The target was a NodB homology domain-containing protein from Thermogemmatispora.

Target sequence: MEDFTLQGYRQLLSAFASRGYRCSLFDALEERLASGERILLLRHDIDISLKAALEIARVEHELGFQATYFVMLSSPFYNVLSTESARLLEQIHNYGHDIALHIDLQDYHGQRLDVAQEIAILAHFYPYVKRDIASVHSPRTLSSIPVEEARPIYRVYHLAQRGDLAYISDSTGRWRYGHPLQSAAFREKKAIQLLTHPIWWVAEGATPRQKLESWLYRSYEGNLELAKTFLPKLFGQQEVETT

Starting minibinder sequence: MVTAEEIAKMLAEGATEEEIKDITKFLNDFERVTKILKEANENSDDEDEYEDEESYIRAMAKIRKENEREEERRRRR

In silico complex, binder last:
């Protein structure tokens, strides 16, 4: 059975709901863990596509789940400050999800913006952004970060590092340490932090490579259509009049 | 090592001294795991080795739990 599809994600969340899991956001997490609730903390790192993120966000909303969407200022695949991105983020936010910064520290070595500066930029354009949490794109870079920059990152990871949450992710489009529903944490009804990347669930293909290739081809076609609209004379088309 | 300037800035931003200590320990554990994973990758013939976030979190949690057990044994002597 294909595991990484929108239907598969719907089935995964439904299984957690049937097991009695309740979703939490970061603000309420420590209190709800202390009360003994069976918690699912959902995270998404958005490396590639906000459109894919919105599709996942809609499924979560329909099933009564909330998640935190970590988005990049520096993604090579999307401009988070574009008008289209603003519309996508607003829709994700309106579904009841939190939005926060996803940092790639390697891109800014030297005179880079620090973590607080990146958060401030994102929050300037999107005031609903969480300012007290941030996720990291390349975990090996954390070893070089000053302690004063680490507080938002620490808040995302420290409970899992302490063992208060089991940590499970679909990084690189696979379940490296086994399927979430086959985990000891799921069998024992323990709290879980689940990281997923929407592209693996939305893009077509049998493998992560095929999914990325499929998405790239679709992105090329989309960009070509935008170019035709933006520069119609280059493509032998009439200019579109806007009022 | 955390500097006095870094501590003062974090206190001014609302962090507690306990939180600063926890963050410092979190970063130190991350650094230790990074070194362990780099050594494992350098000694591996497997080109598929990948250091991901879950691997880091699992390694740090294991180290923290073993340190807690060792400290508990020492208190019982």

All structures and outcomes described here were computed predictions rather than experimental measurements.

Trial 1 introduced Glu6Gln + Glu53Asp + Ile57Met into the binder. Glu6 lay near the like-charged target Glu148. Glu53 paired with target Arg43 and hydrogen-bonded to Tyr157 and Tyr167, but sat close to target Asp45, while Ile57 touched target Tyr157, Ala160 and Tyr167. The target was predicted to find this variant a tighter partner, and it became the parent. Gln6 hydrogen-bonded to target Glu148, Asp53 did so to target Tyr167, Ser169 and Ser171, and Met57 reached target Gln161. Relief of charge repulsion may have helped, although no substitution was tested alone.

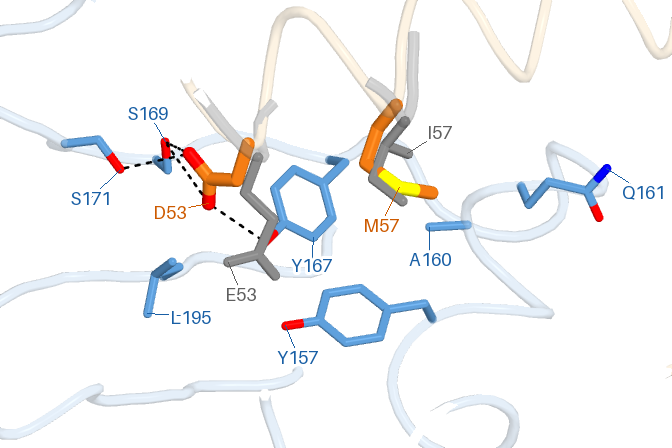
Glu53Asp + Ile57Met near target Tyr157, Gln161, Tyr167, Ser169 and Ser171, with old side chains gray, new ones orange and target residues blue. Each close-up shows one of several predicted models, with close polar atoms joined by dashes; some don't hold up in repeat predictions, and the text doesn't count them.

Trial 2 tested Glu54Gln + Arg64Tyr in helix 4. Glu54 lay against target Tyr167, Ile168 and Tyr177 and hydrogen-bonded to the Ser169 backbone, while Arg64 touched target Arg162 and bonded to its backbone. The pair left the modelled hold on the target tighter and was carried into the parent. Gln54 added a hydrogen bond to the target Tyr167 backbone, and Tyr64 rested on target Gln161 and Arg162. An amide can donate a hydrogen bond where a carboxylate cannot, and tyrosine removed a positive charge beside an arginine, so either could have contributed.

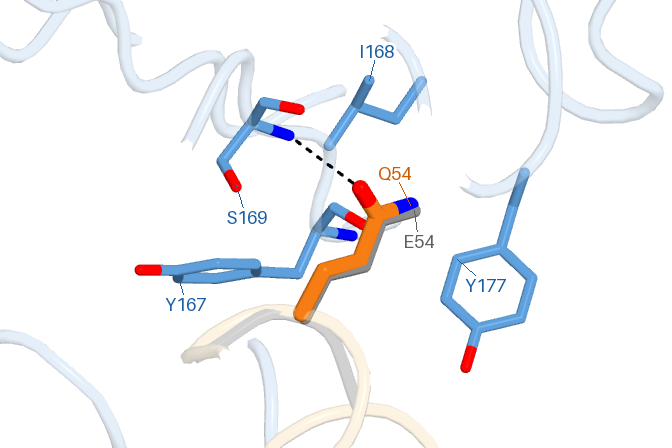
Glu54Gln beside target Tyr167, Ile168, Ser169 and Tyr177.

Trial 3 made Met10Leu + Phe30Asn. Met10 contacted target Val147 and Glu148, and Phe30 covered target Pro139 and Leu142. Predicted affinity was severely compromised, and the parent was kept. Leu10 retained both partners, but Asn30 lost Pro139, and binder Asp29 lost its hydrogen bond to target Gln161. Placing a small polar residue over a nonpolar patch was the likelier cause.

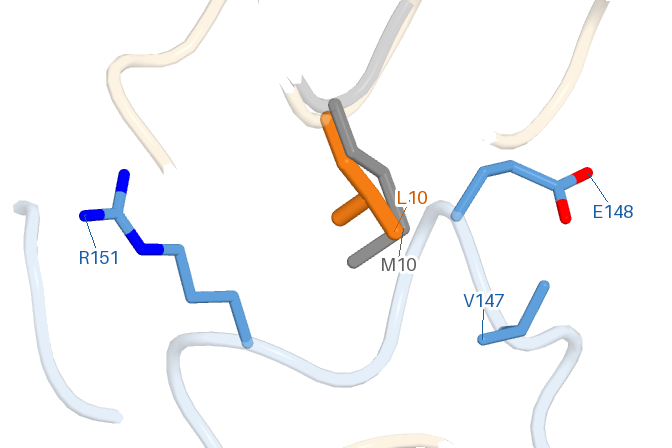
Met10Leu beside target Val147, Glu148 and Arg151.

Trial 4 combined Thr24Val + Glu49Val + Glu51Asp. Thr24 and Glu49 grazed target Val147 and Arg176, respectively, and Glu51 formed a salt bridge with target Arg140. The variant was predicted to be an essentially unchanged partner and was not adopted. Val24 remained marginal, the Val49 backbone hydrogen-bonded to Arg176, and the shorter Asp51 made no lasting contact. The Arg140 salt bridge therefore seemed dispensable, unless its loss was offset.

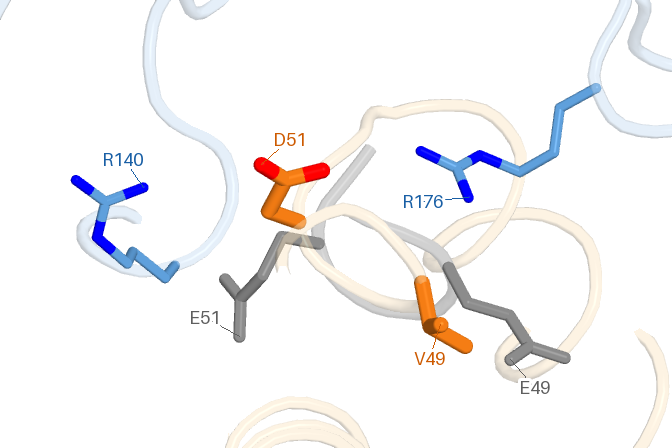
Glu49Val + Glu51Asp with target Arg140 and Arg176.

Trial 5 introduced Glu13Asp + Ile23Tyr + Asp52Leu. The Glu13 backbone hydrogen-bonded to target Arg151, Ile23 sat among target Val147, Arg151 and Tyr154, and the loop residue Asp52 formed a salt bridge with target Arg176. The computed hold was far looser than that of the parent, which was retained. The variant could not be placed reliably, so its contacts offered no explanation. Crowding by tyrosine and loss of the Asp52 charge were both possible.

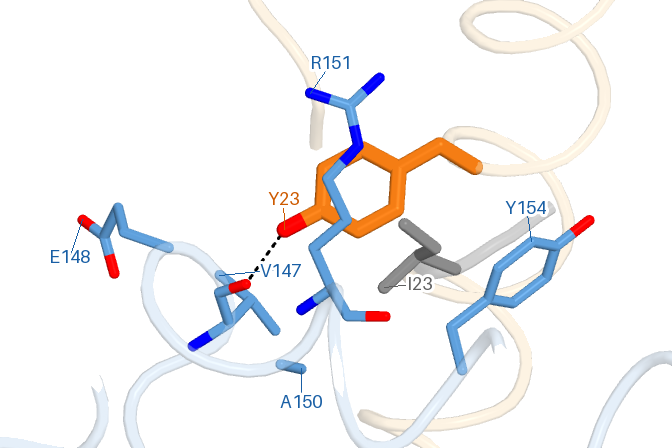
Ile23Tyr with target Val147, Ala150, Arg151 and Tyr154.

Trial 6 made Asp48Glu + Glu49Ile in helix 3. Asp48 hydrogen-bonded through its backbone to target Arg176, which Glu49 only brushed. Predicted affinity was roughly conserved, and the parent stood. Neither new residue engaged the target steadily, suggesting that these positions contributed little.

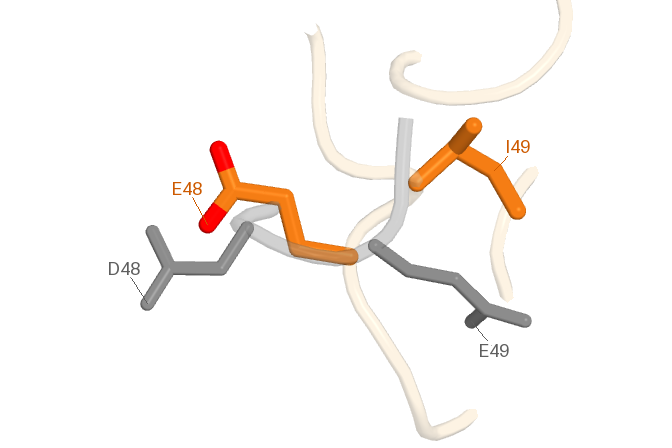
Asp48Glu + Glu49Ile, with the parent laid onto the new pose and no target residue near enough to draw.

Trial 7 tested Glu49Ile + Tyr56Trp. Glu49 lay at the fringe of target Arg176, and Tyr56 rested on target Pro139 and Arg140. The target was expected to find this binder much the same partner, and the parent was kept. Ile49 stayed peripheral, Trp56 covered the same residues as tyrosine, and binder Tyr50 gained contact with Arg140. The site apparently accepted either aromatic ring.

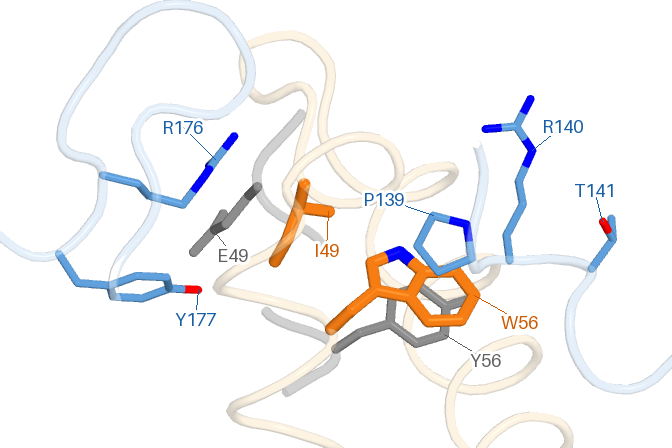
Glu49Ile + Tyr56Trp with target Pro139, Arg140, Arg176 and Tyr177.

Trial 8 combined Met10Trp + Tyr50Asp + Asp53Asn. Met10 touched target Val147 and Glu148, Tyr50 skimmed target Arg176, and Asp53 hydrogen-bonded to target Tyr167, Ser169 and Ser171. These substitutions left the modelled hold much looser and were discarded. Asn53 touched target Tyr167 and Leu195 without the hydrogen bonds, and Asp50 only grazed target Arg140. Trp10 reached target Arg151, while binder Gln6 and Lys9 lost interactions with Glu148. The target hydroxyls may have preferred a charged acceptor, and tryptophan may have disturbed the seating of helix 1.

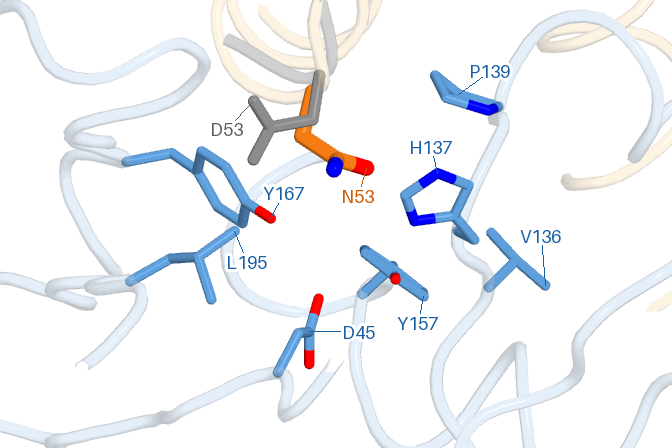
Asp53Asn with target Asp45, Tyr157, Tyr167 and Leu195.

Trial 9 introduced Glu19Arg + Gln54Ile. Glu19 formed salt bridges with target Arg151 and Arg155, and Gln54 bonded to the target backbone at Tyr167 and Ser169. Computed affinity fell sharply, so the parent remained. Arg19 lay against target Tyr154 without the salt bridges, and Ile54 kept only packing against target Tyr167 and Tyr177. Both the charge reversal near two arginines and the loss of hydrogen bonds to the strand were plausible causes.

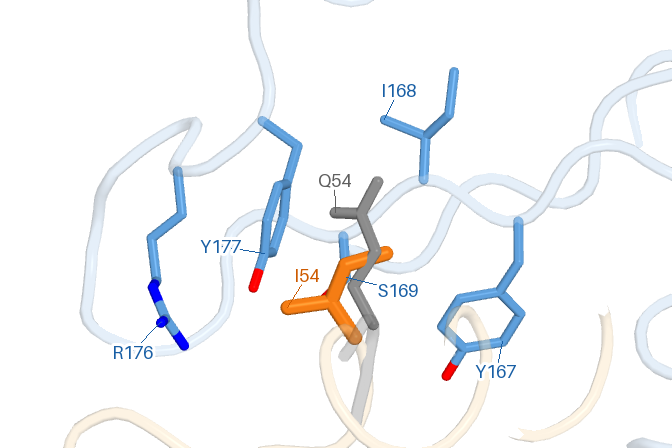
Gln54Ile beside target Tyr167, Ile168, Ser169 and Tyr177.

Trial 10 made Glu49Leu + Gln54Glu + Met57Ile, restoring two starting residues. Glu49 scarcely met target Arg176, Gln54 bonded to the target strand, and Met57 contacted target Tyr157, Ala160, Gln161 and Tyr167. The variant was predicted to be about as tight a partner as the parent and did not replace it. Leu49 leaned on Arg176, Glu54 kept the backbone bond to target Ser169, and Ile57 lost only Gln161. The earlier gains may thus have owed more to positions 6, 53 and 64, although Leu49 could have masked a loss.

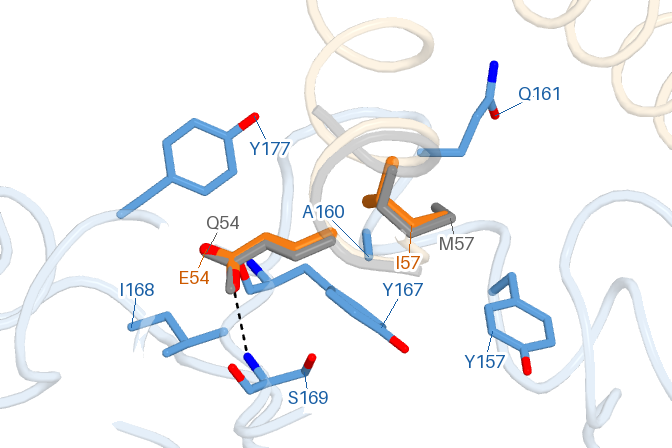
Gln54Glu + Met57Ile with target Tyr157, Ala160, Gln161, Tyr167 and Ser169.

Trial 11 tested Asp52Gly + Met57Ala. Asp52 paired with target Arg176, and Met57 spanned the target helix bearing Ala160 and the strand bearing Tyr167. The predicted hold became far looser, and the pair was dropped. Gly52 merely brushed target Pro139, Ala57 retained only Tyr167, and binder Tyr56 lost target Arg140. Alanine probably underfilled the site, while glycine removed a salt bridge and may have made the loop too flexible.

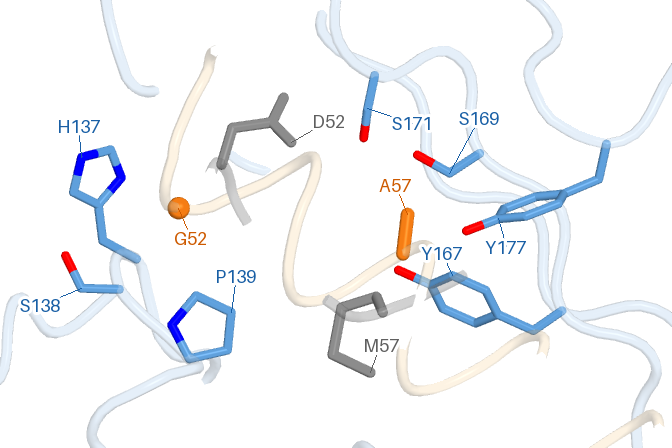
Asp52Gly + Met57Ala near target Pro139, Tyr167, Ser169 and Tyr177, with the parent laid onto the new pose.

Trial 12 combined Asn41Asp + Tyr64Ala. Asn41 grazed target Arg140, and Tyr64 lay over target Gln161 and Arg162. Modelled affinity was compromised, and the parent was retained. Asp41 had no stable contact, and Ala64 hardly reached Gln161. Loss of the ring's packing was the more likely explanation, though it was not isolated.

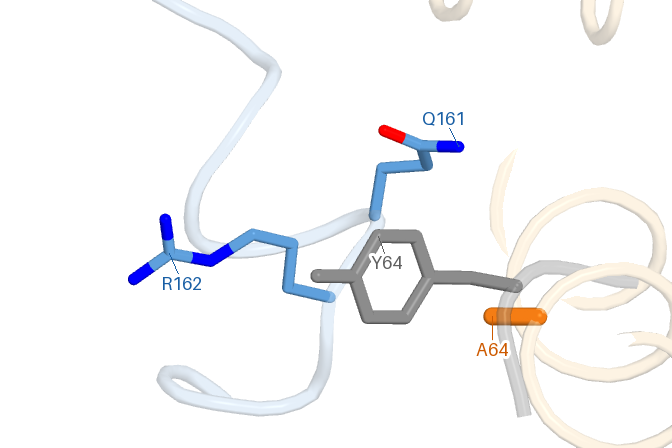
Tyr64Ala beside target Gln161 and Arg162.

Trial 13 introduced Ile23Phe + Thr24Phe + Ala61Asn. Ile23 nestled against target Val147, Arg151 and Tyr154, whereas Thr24 lightly touched Val147 and Ala61 skimmed target Ala160 and Gln161. The target was predicted to find this a far looser partner, and it was set aside. Phe23 added target Ala150, Phe24 pressed on Val147, and Asn61 bonded to the Gln161 backbone. However, binder Val2 lost Val147 and binder Gln6 lost target Glu148, suggesting that the larger rings gained contacts at the expense of helix 1.

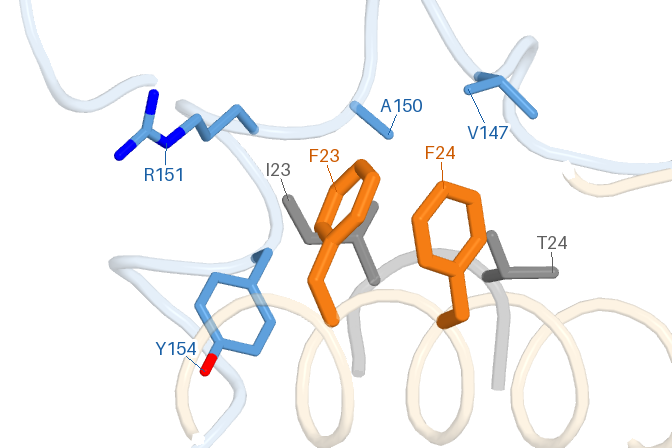
Ile23Phe + Thr24Phe with target Val147, Ala150, Arg151 and Tyr154.

Trial 14 made Glu13Gln + Asn41Ser. Glu13 engaged target Arg151 through its backbone, and Asn41 lay just within reach of target Arg140. The pair left the computed hold about as it was and was not carried forward. Gln13 kept that bond and added one to the target Glu148 backbone, while Ser41 made no persistent contact. The tolerance at position 13 fitted an interaction that needed no particular side chain.

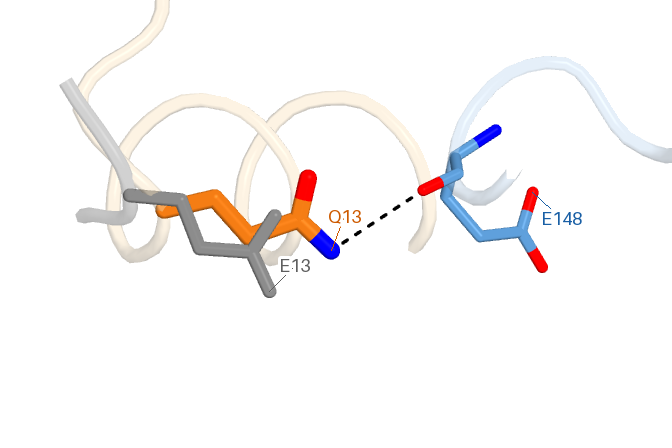
Glu13Gln beside target Glu148.

Trial 15 tested Met10Tyr + Asp22Asn + Phe26Leu. Met10 touched target Val147 and Glu148, Asp22 touched target Tyr154, and Phe26 lay among target Leu142, Tyr154, Tyr157 and Gln161. Predicted affinity was greatly reduced, and the parent stood. No dependable binding arrangement emerged, leaving the cause uncertain. Removing a ring from the aromatic cluster and enlarging position 10 were both candidates.

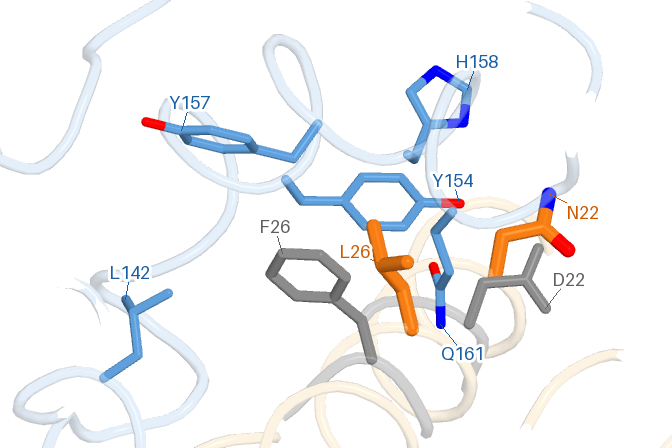
Asp22Asn + Phe26Leu near target Leu142, Tyr154, Tyr157 and Gln161, with the variant laid onto the parent's pose.

Trial 16 combined Gln54Lys + Tyr56Lys + Met57Leu. Gln54 bonded to the target strand, Tyr56 covered target Pro139 and Arg140, and Met57 contacted target Tyr157, Ala160, Gln161 and Tyr167. The variant was modelled as a much looser partner and was rejected. Lys54 touched only target Tyr177, Lys56 scarcely reached Pro139, and Leu57 lost Tyr157 and Ala160. The lysines probably sacrificed hydrogen bonding and ring packing while bringing positive charge to an arginine-rich surface.

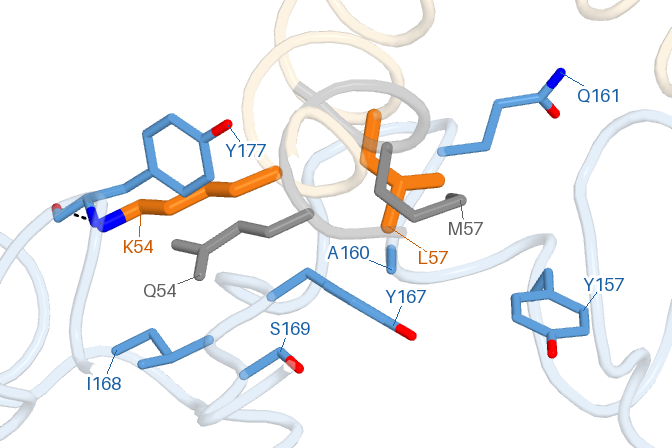
Gln54Lys + Met57Leu with target Tyr157, Ala160, Gln161, Tyr167 and Tyr177.

The best design overall was the parent established in trial 2, carrying Glu6Gln + Glu53Asp + Glu54Gln + Ile57Met + Arg64Tyr. It was predicted to bind far better than the starting design, with a confidently modelled interface.

Final sequence: MVTAEQIAKMLAEGATEEEIKDITKFLNDFERVTKILKEANENSDDEDEYEDDQSYMRAMAKIYKENEREEERRRRR

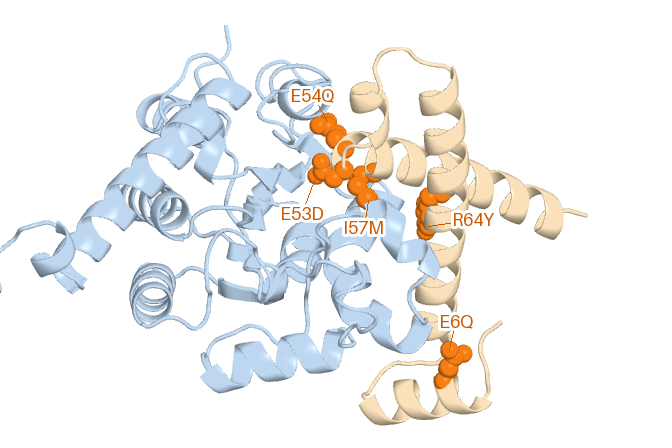
The final complex, with the target pale blue, the binder pale orange and side chains that differ from the start as orange spheres.

Because substitutions were always tested together, preferences at single positions remained inferences. Against the target helices, the predictions favored a fitted nonpolar face on binder helix 2: Ile23 by target Val147 and Tyr154, Phe26 among the target tyrosines, and Phe30 over target Pro139 and Leu142. On helix 4 they favored Asp53 facing the target hydroxyls, glutamine or glutamate at 54 for the strand backbone, an aromatic ring at 56, methionine or isoleucine at 57, and tyrosine at 64. Acidic residues at binder positions 19 and 52 suited the target arginines, whereas neutral Gln6 suited target Glu148. Binder positions 13, 41, 48, 49 and 51 tolerated some change. The predictions disfavored variants with bulky rings at 10 or 23, smaller side chains at 26 or 30, alanine at 57 or 64, or positive charge at 19, 54 or 56.